The target was a PAAR repeat-containing protein from Actinomycetota.

Target sequence: MSTLVKPGTRYKSTVCDTEVIIVKPASAAIDLRCGGHPVVQVGEEAPAGLTLDPAFSAGTPLGKRFADPESGLELLATKAGAGSLSIGDVPLPLKDAKPLPSSD

Starting minibinder: QSLRERAAAEAKPHMRMLLVGASEVLDDEEQQALDQFLVRLLQVAEDPGARMSAREIRRFMRYLRRIARRYPGLNPVHVRATMRFMRVLLAEQ

Predicted structure:
């Protein structure tokens, strides 16, 4: 279970390369996961032997923001990875932002 | 070790803080544009083999100067560190 954290705190997946940065913290403690497993703070040791849960393997695209309006959480993916983000078992959706076209 | 590597290590935390601060200062369109540039710079900072063209670097430097002027809420310490890294990248061209 992830604790409420300050903006700028970095978290990483325990089962893939995904890293995120907290932009807006949740209003309460939340169970932020990637690939079906709780994230750990960058710099902390990840548990060994975990495997990516296929139910949460849609991937995390680089440079995209994700938001949960109920908790107020907003984060941004600073490294892409194979796991998808969730709060508990509920997928964390992309923030309603248009992908940046290559012509911009 | 190298000047690029030292400048990258110094700038990465500042670039991350610009990403965080942008959501409080910029409208959604400008935030998306800044996100794209900063994520690209972070990739370049993480990978010594990654390259940006001199044209792209100059475009981003002009952009960052413009938004820093338009949006004084952006922290100038983070802006300056990001500019310094880009100047180092440009000097290597």
């Amino acid at each position: 279970m992830s604790t409420l954290v300050k903006p700028g705190t970095r978290y990483k997946s325990t089962v893939c390369d995904t890293e995120v940065i907290i932009v807006k913290p949740a209003s309460a403690a939340i169970d932020l996961r990637c690939g079906g497993h709780p994230v750990v703070q960058v710099g902390e040791e990840a548990p060994a032997g975990l495997t990516l849960d296929p139910a949460f393997s849609a991937g995390t695209p680089l440079g995209k923001r994700f938001a949960d309006p109920e908790s107020g959480l907003e984060l941004l993916a600073t490294k892409a990875g194979a796991g998808s983000l969730s709060i508990g078992d509920v997928p964390l959706p992309l923030k309603d932002a248009k992908p940046l076209p290559s012509s911009d | 070790q190298s000047l690029r590597e030292r400048a990258a290590a110094e700038a990465k935390p500042h670039m991350r803080m610009l990403l965080v601060g942008a959501s409080e200062v910029l409208d959604d369109e400008e935030q998306q544009a800044l996100d794209q540039f900063l994520v690209r710079l972070l990739q370049v900072a993480e990978d010594p083999g990654a390259r940006m063209s001199a044209r792209e670097i100059r475009r981003f430097m002009r952009y960052l100067r413009r938004i820093a002027r338009r949006y004084p809420g952006l922290n100038p310490v983070h802006v300056r560190a990001t500019m310094r890294f880009m100047r180092v990248l440009l000097a290597e061209q």

All structures and outcomes were computed rather than measured, so read each binding effect as a prediction.

The first variant, Q31F/D35R, decreased predicted affinity sharply. In the starting design, Gln31 on the binder's second helix hydrogen-bonded to target Arg65, while binder Asp35 formed a salt bridge with that arginine and lay against target Leu76. The variant had no reliable binding pose. Phenylalanine cannot make the hydrogen bond, and arginine puts a positive charge beside another, so either edit could have been responsible. The starting design remained the incumbent, the best design so far.

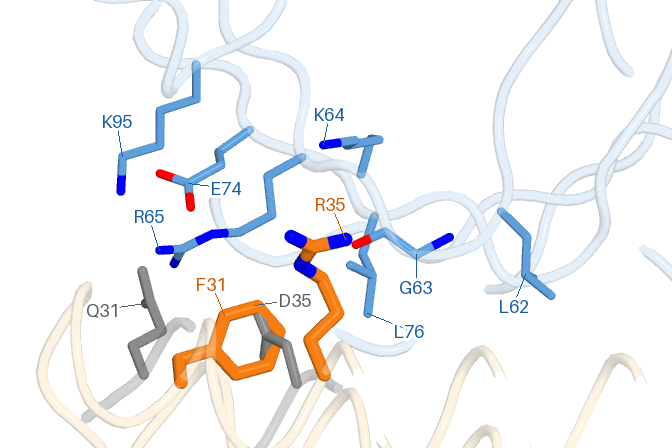
Q31F/D35R near target Arg65, Glu74, Leu76 and Lys95, with old side chains in gray, new ones in orange and target residues in blue. Dashes in these pictures mark polar contacts in a single prediction; the description keeps to bonds found in a majority of the models.

With Q43M, the predicted effect was negative. Binder Gln43, farther along the second helix, had only grazed target Leu62, and the methionine variant could not be placed on the target with confidence. A hydrophobic side chain near a leucine might seem a good match, and so faint a contact did not explain the loss.

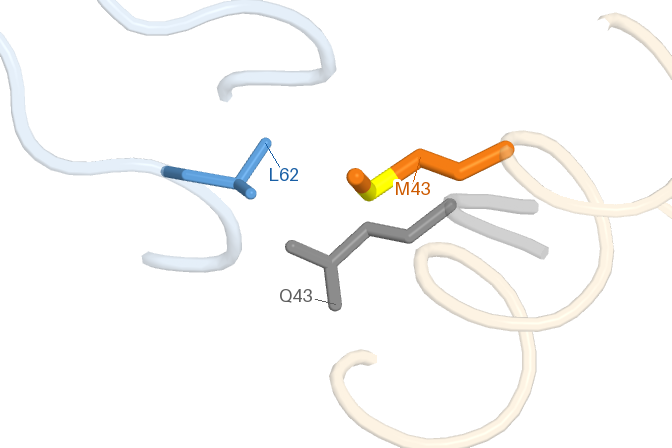
Q43M beside target Leu62.

S23A lowered predicted affinity. Ser23, on the binder's first helix, brushed target Val23, Lys24, Arg65 and Glu74, and with alanine the binding pose became uncertain. The serine hydroxyl may have suited these mostly charged surroundings better than a bare methyl group did.

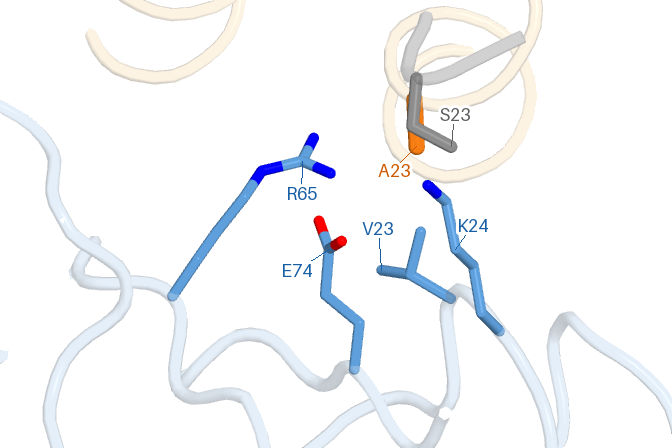
S23A overlaid on the incumbent's pose, with target Val23, Lys24, Arg65 and Glu74.

Next came Q31G, whose predicted effect was negative. Glycine removed the binder side chain that had rested against target Arg65 and hydrogen-bonded to it, and no dependable pose emerged. Glycine also tends to destabilize helices, which may have added to the cost.

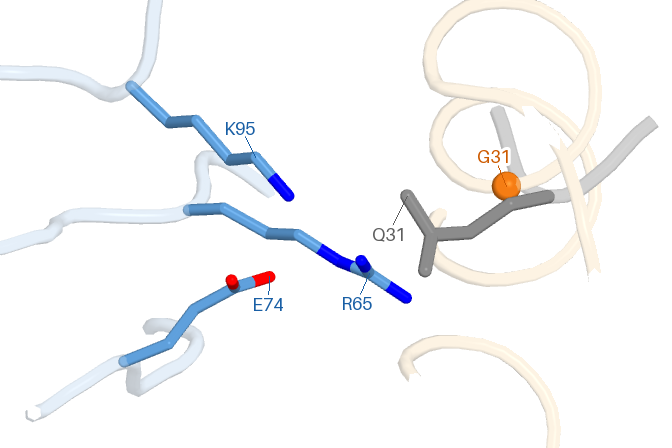
Q31G near target Arg65, Glu74 and Lys95.

Q32F left predicted affinity essentially unchanged. Neither glutamine nor phenylalanine at binder position 32 made a lasting contact with the target, so the aromatic ring apparently found no surface to bury itself against. The edit was not kept.

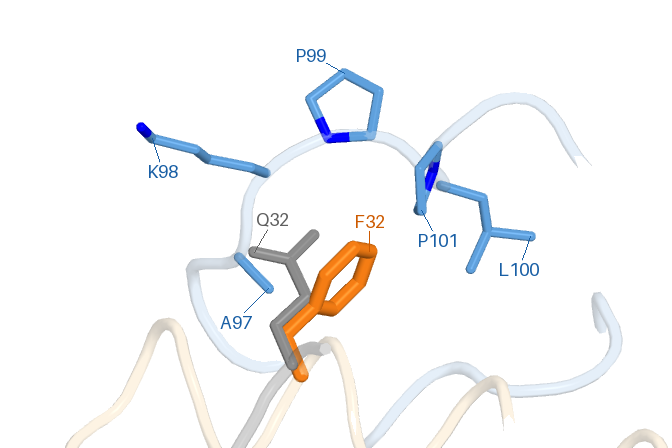
Q32F with the target stretch from Ala97 to Pro101.

Predicted affinity increased with Q31E/E46D. Binder Glu31 still lay against target Arg65, but the glutamine's hydrogen bond gave way to salt bridges with target Arg65 and Lys95. These attractions plausibly outweighed repulsion from nearby target Glu74. Binder position 46 had no persistent contact before or after, so the contacts pointed toward position 31, although this variant did not separate the edits. Both were carried forward in the new incumbent.

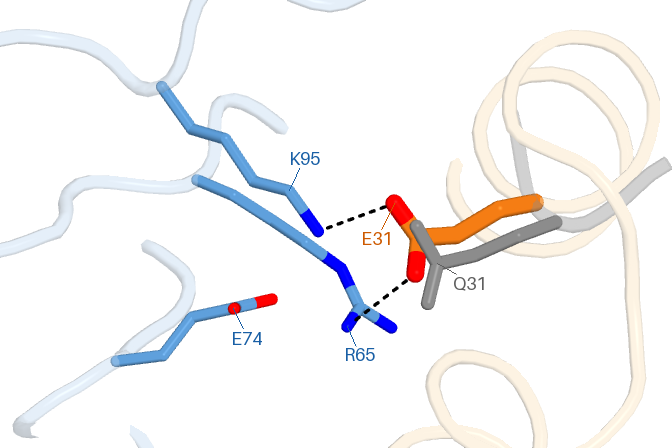
Q31E among target Arg65, Glu74 and Lys95.

R16H had a strongly negative predicted effect. Arg16, on the binder's first helix, leaned on target Arg10 and Ile21 despite sharing a positive charge with the former. Histidine should have eased that repulsion, yet the variant had no well-defined pose. Its rigid ring may have fitted poorly where the flexible arginine chain had lain.

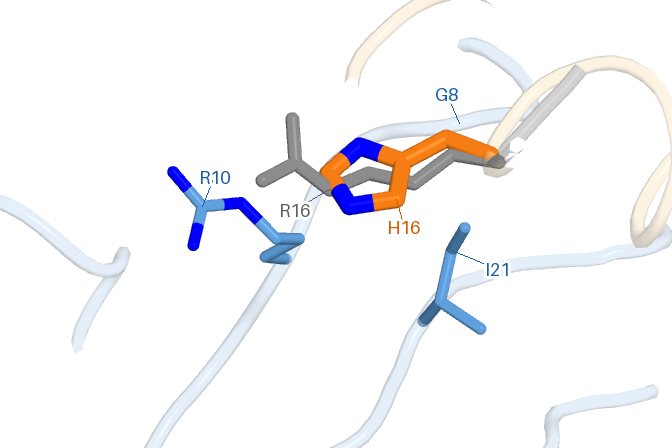
R16H overlaid on the incumbent's pose, with target Gly8, Arg10 and Ile21.

Q32E decreased predicted affinity. Where binder Gln32 had lacked a regular partner, glutamate formed a salt bridge with target Lys64. The contacts did not account for the decrease, a reminder that an added salt bridge need not improve a design as a whole.

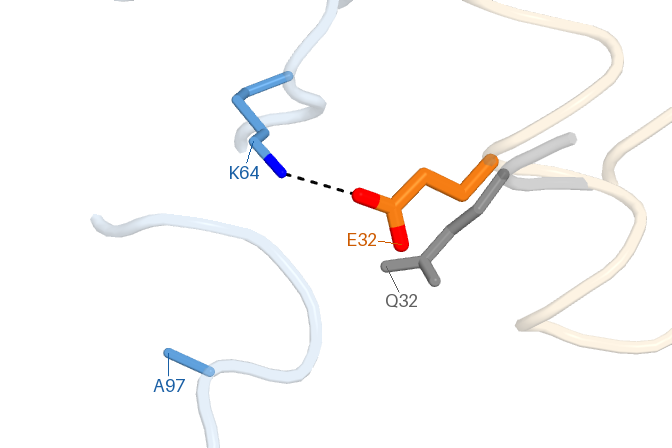
Q32E near target Lys64 and Ala97.

The predicted effect of E29D was neutral. Binder position 29, on the second helix, did not consistently touch the target with either side chain. Shortening it while keeping its charge apparently mattered little, and the incumbent stayed.

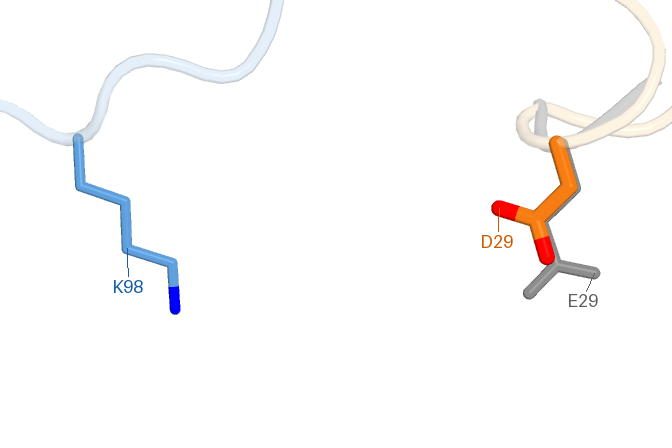
E29D shown with target Lys98.

At the same position, E29N caused a large decrease in predicted affinity. Binder Glu29 had no stable contact to lose, yet the asparagine variant lacked a trustworthy pose, so direct contacts offered no explanation. Since aspartate had been tolerated, the negative charge may have mattered, through longer-range attraction or through the binder's own structure.

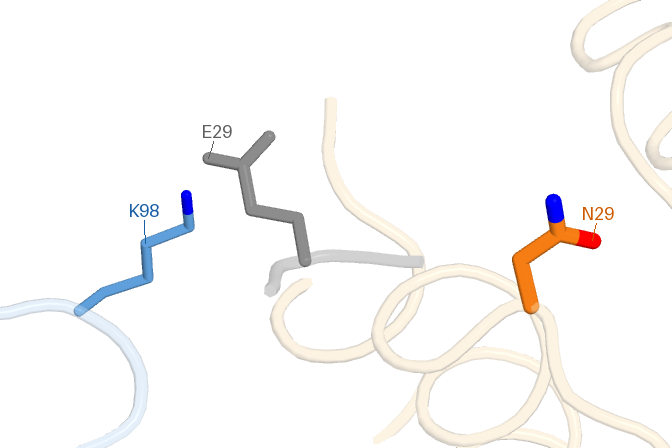
E29N overlaid on the incumbent's pose, with target Lys98.

For E31K, the predicted effect was strongly negative. The edit took away binder Glu31's salt bridges with target Arg65 and Lys95 and offered those residues a positive charge instead. No convincing pose was found, consistent with a charge reversal that this incumbent could not absorb.

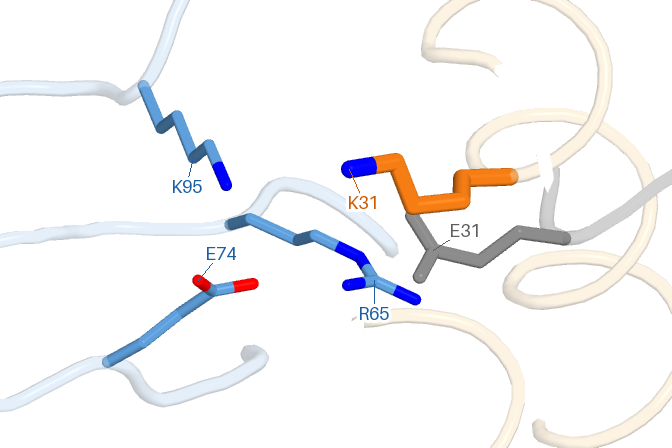
E31K near target Arg65, Glu74 and Lys95.

E29D/D35L decreased predicted affinity steeply. Leucine could in principle have preserved binder Asp35's contact with target Leu76, but not its salt bridge with target Arg65, and the variant's placement was uncertain. Because E29D alone had been neutral, the loss of the carboxylate at position 35 was the likelier cause.

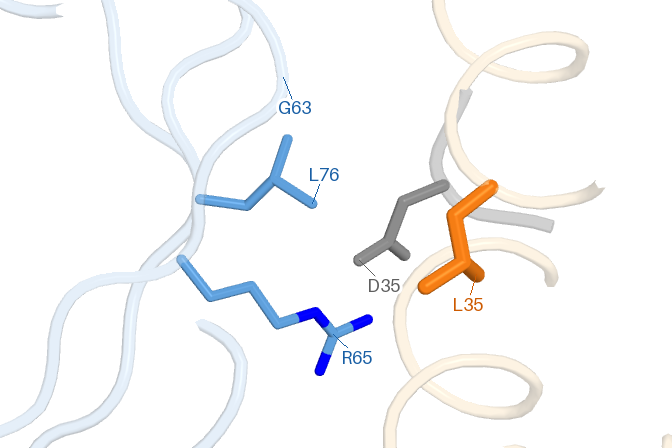
D35L overlaid on the incumbent's pose, with target Gly63, Arg65 and Leu76.

Predicted affinity fell sharply with E31G. Glycine could replace neither binder Glu31's packing against target Arg65 nor its salt bridges with that residue and target Lys95, and the pose was no longer reliable. No positive charge had been introduced here, suggesting that losing the glutamate, perhaps along with some helix stability, was costly in itself.

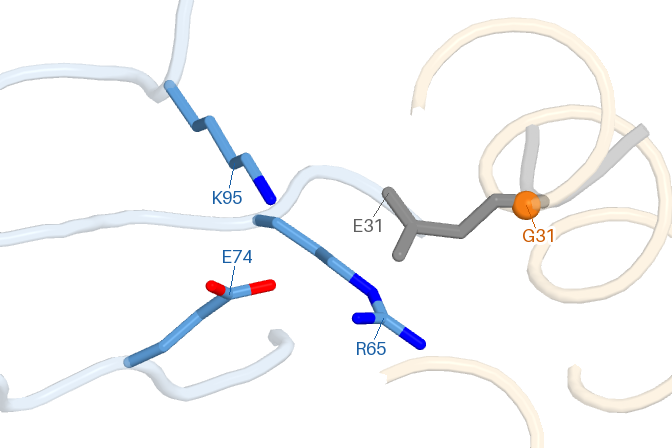
E31G with target Arg65, Glu74 and Lys95.

R16A/E31K had a positive predicted effect and became the incumbent. Binder Ala16 nestled against target Gly8, whereas the arginine had pressed on target Ile21 and the like-charged Arg10. Binder Lys31 lost the glutamate's salt bridges and sat near the positive charge of target Lys95. Elsewhere, binder Leu19 gave up a backbone hydrogen bond to target Arg65 and gained contact with target Val23. Binder Ser23 now hydrogen-bonded to target Arg65, and binder Lys12 came close to target Arg10, another pairing of positive charges.

Since E31K alone had been strongly negative on the same incumbent, the gain could be traced to R16A. The small alanine probably let the first helix settle differently against the target, helping enough to cover the cost of the lysine.

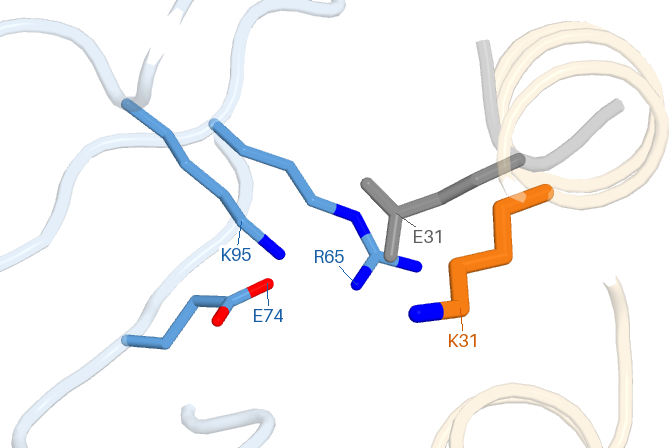
E31K in the R16A/E31K variant, with target Arg65, Glu74 and Lys95.

With S23A/D35Y, predicted affinity decreased greatly. Both edits removed polar partners of target Arg65: the hydrogen-bonding hydroxyl of binder Ser23 and the salt-bridging carboxylate of binder Asp35. Tyrosine also brought bulk to a position next to target Leu76. The variant had no clear binding pose, and the damage could not be apportioned between the edits.

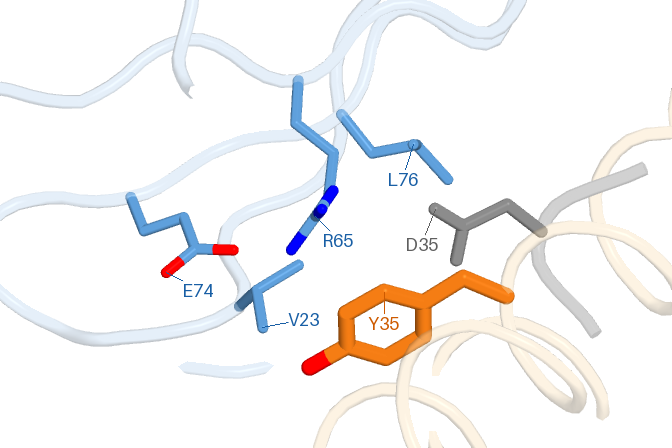
D35Y near target Val23, Arg65, Glu74 and Leu76.

The predicted effect of A16Q/V39D was strongly negative. Binder Ala16 had fitted against target Gly8, and Val39, on the binder's second helix, against target Leu62, Leu76 and Thr78. The variant could not be positioned reliably. Glutamine may have been too large for the first site, and aspartate would pay a penalty for shedding water at the largely hydrophobic second. Either or both could have caused the loss.

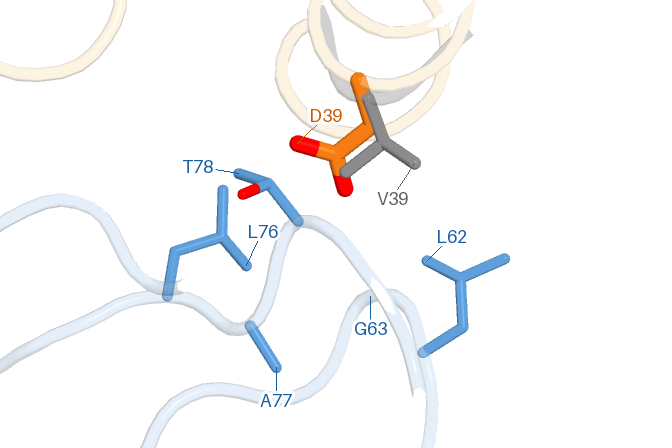
V39D overlaid on the incumbent's pose, with target Leu62, Leu76 and Thr78.

K31E increased predicted affinity greatly and was kept. In place of a lysine near the like-charged target Lys95, binder Glu31 again lay along target Arg65 and formed salt bridges with both residues, though it was also close to target Glu74. The lysine had evidently been a liability carried along with R16A, which showed why edits accepted together are worth testing separately.

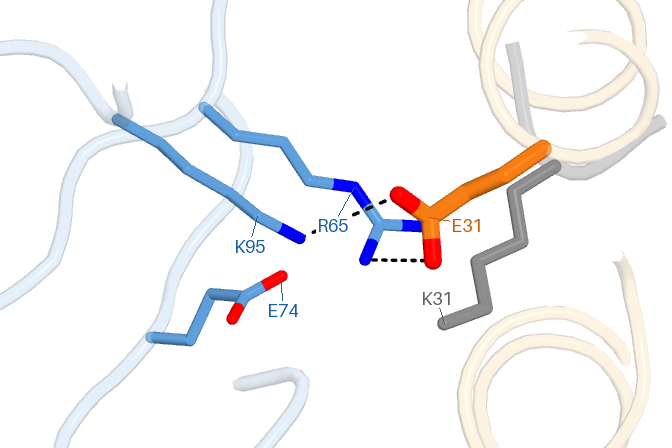
K31E among target Arg65, Glu74 and Lys95.

That variant was the best overall. It differed from the start by R16A/Q31E/E46D, with much higher predicted affinity and a confidently modeled interface.

Final sequence: QSLRERAAAEAKPHMAMLLVGASEVLDDEEEQALDQFLVRLLQVADDPGARMSAREIRRFMRYLRRIARRYPGLNPVHVRATMRFMRVLLAEQ

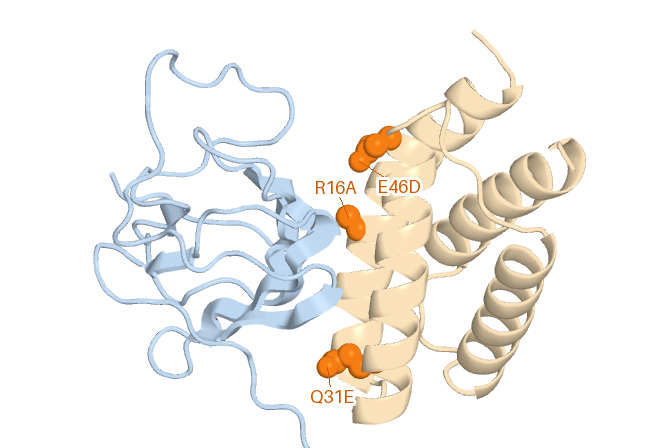
The final complex, with the target in pale blue, the binder in pale orange and the side chains changed by R16A/Q31E/E46D as orange spheres.

The predictions favored a binder that surrounded target Arg65 with acidic and polar side chains. On the binder, that meant glutamate at position 31, which also reached target Lys95, aspartate at 35 and a hydrogen-bonding serine at 23. Beside this polar cluster, they favored nonpolar packing, mostly against the target's strands. Binder Ala16 met target Gly8 and Ile21, binder Leu19 met target Ile21, Val23 and Leu76, and binder Val39 met target Leu62, Leu76 and Thr78, while binder Val20 rested on Pro7 in a target loop. Of these nonpolar positions, only 16 was varied on its own. Binder Asp46 formed a salt bridge with target Arg10 in the final model, but it also lay near target Glu19, and its contribution was never isolated.

The predictions argued against lysine or glycine at binder position 31 and against arginine or histidine in place of the small alanine at 16. They also disfavored asparagine at 29, glutamate at 32 and methionine at 43, for reasons the contacts left unclear. Every variant that replaced binder Ser23, Asp35 or Val39 lost predicted affinity, although the latter two were only changed alongside other edits. Above all, the models favored acidic side chains facing target Arg65 and Lys95, together with a small nonpolar one over target Gly8.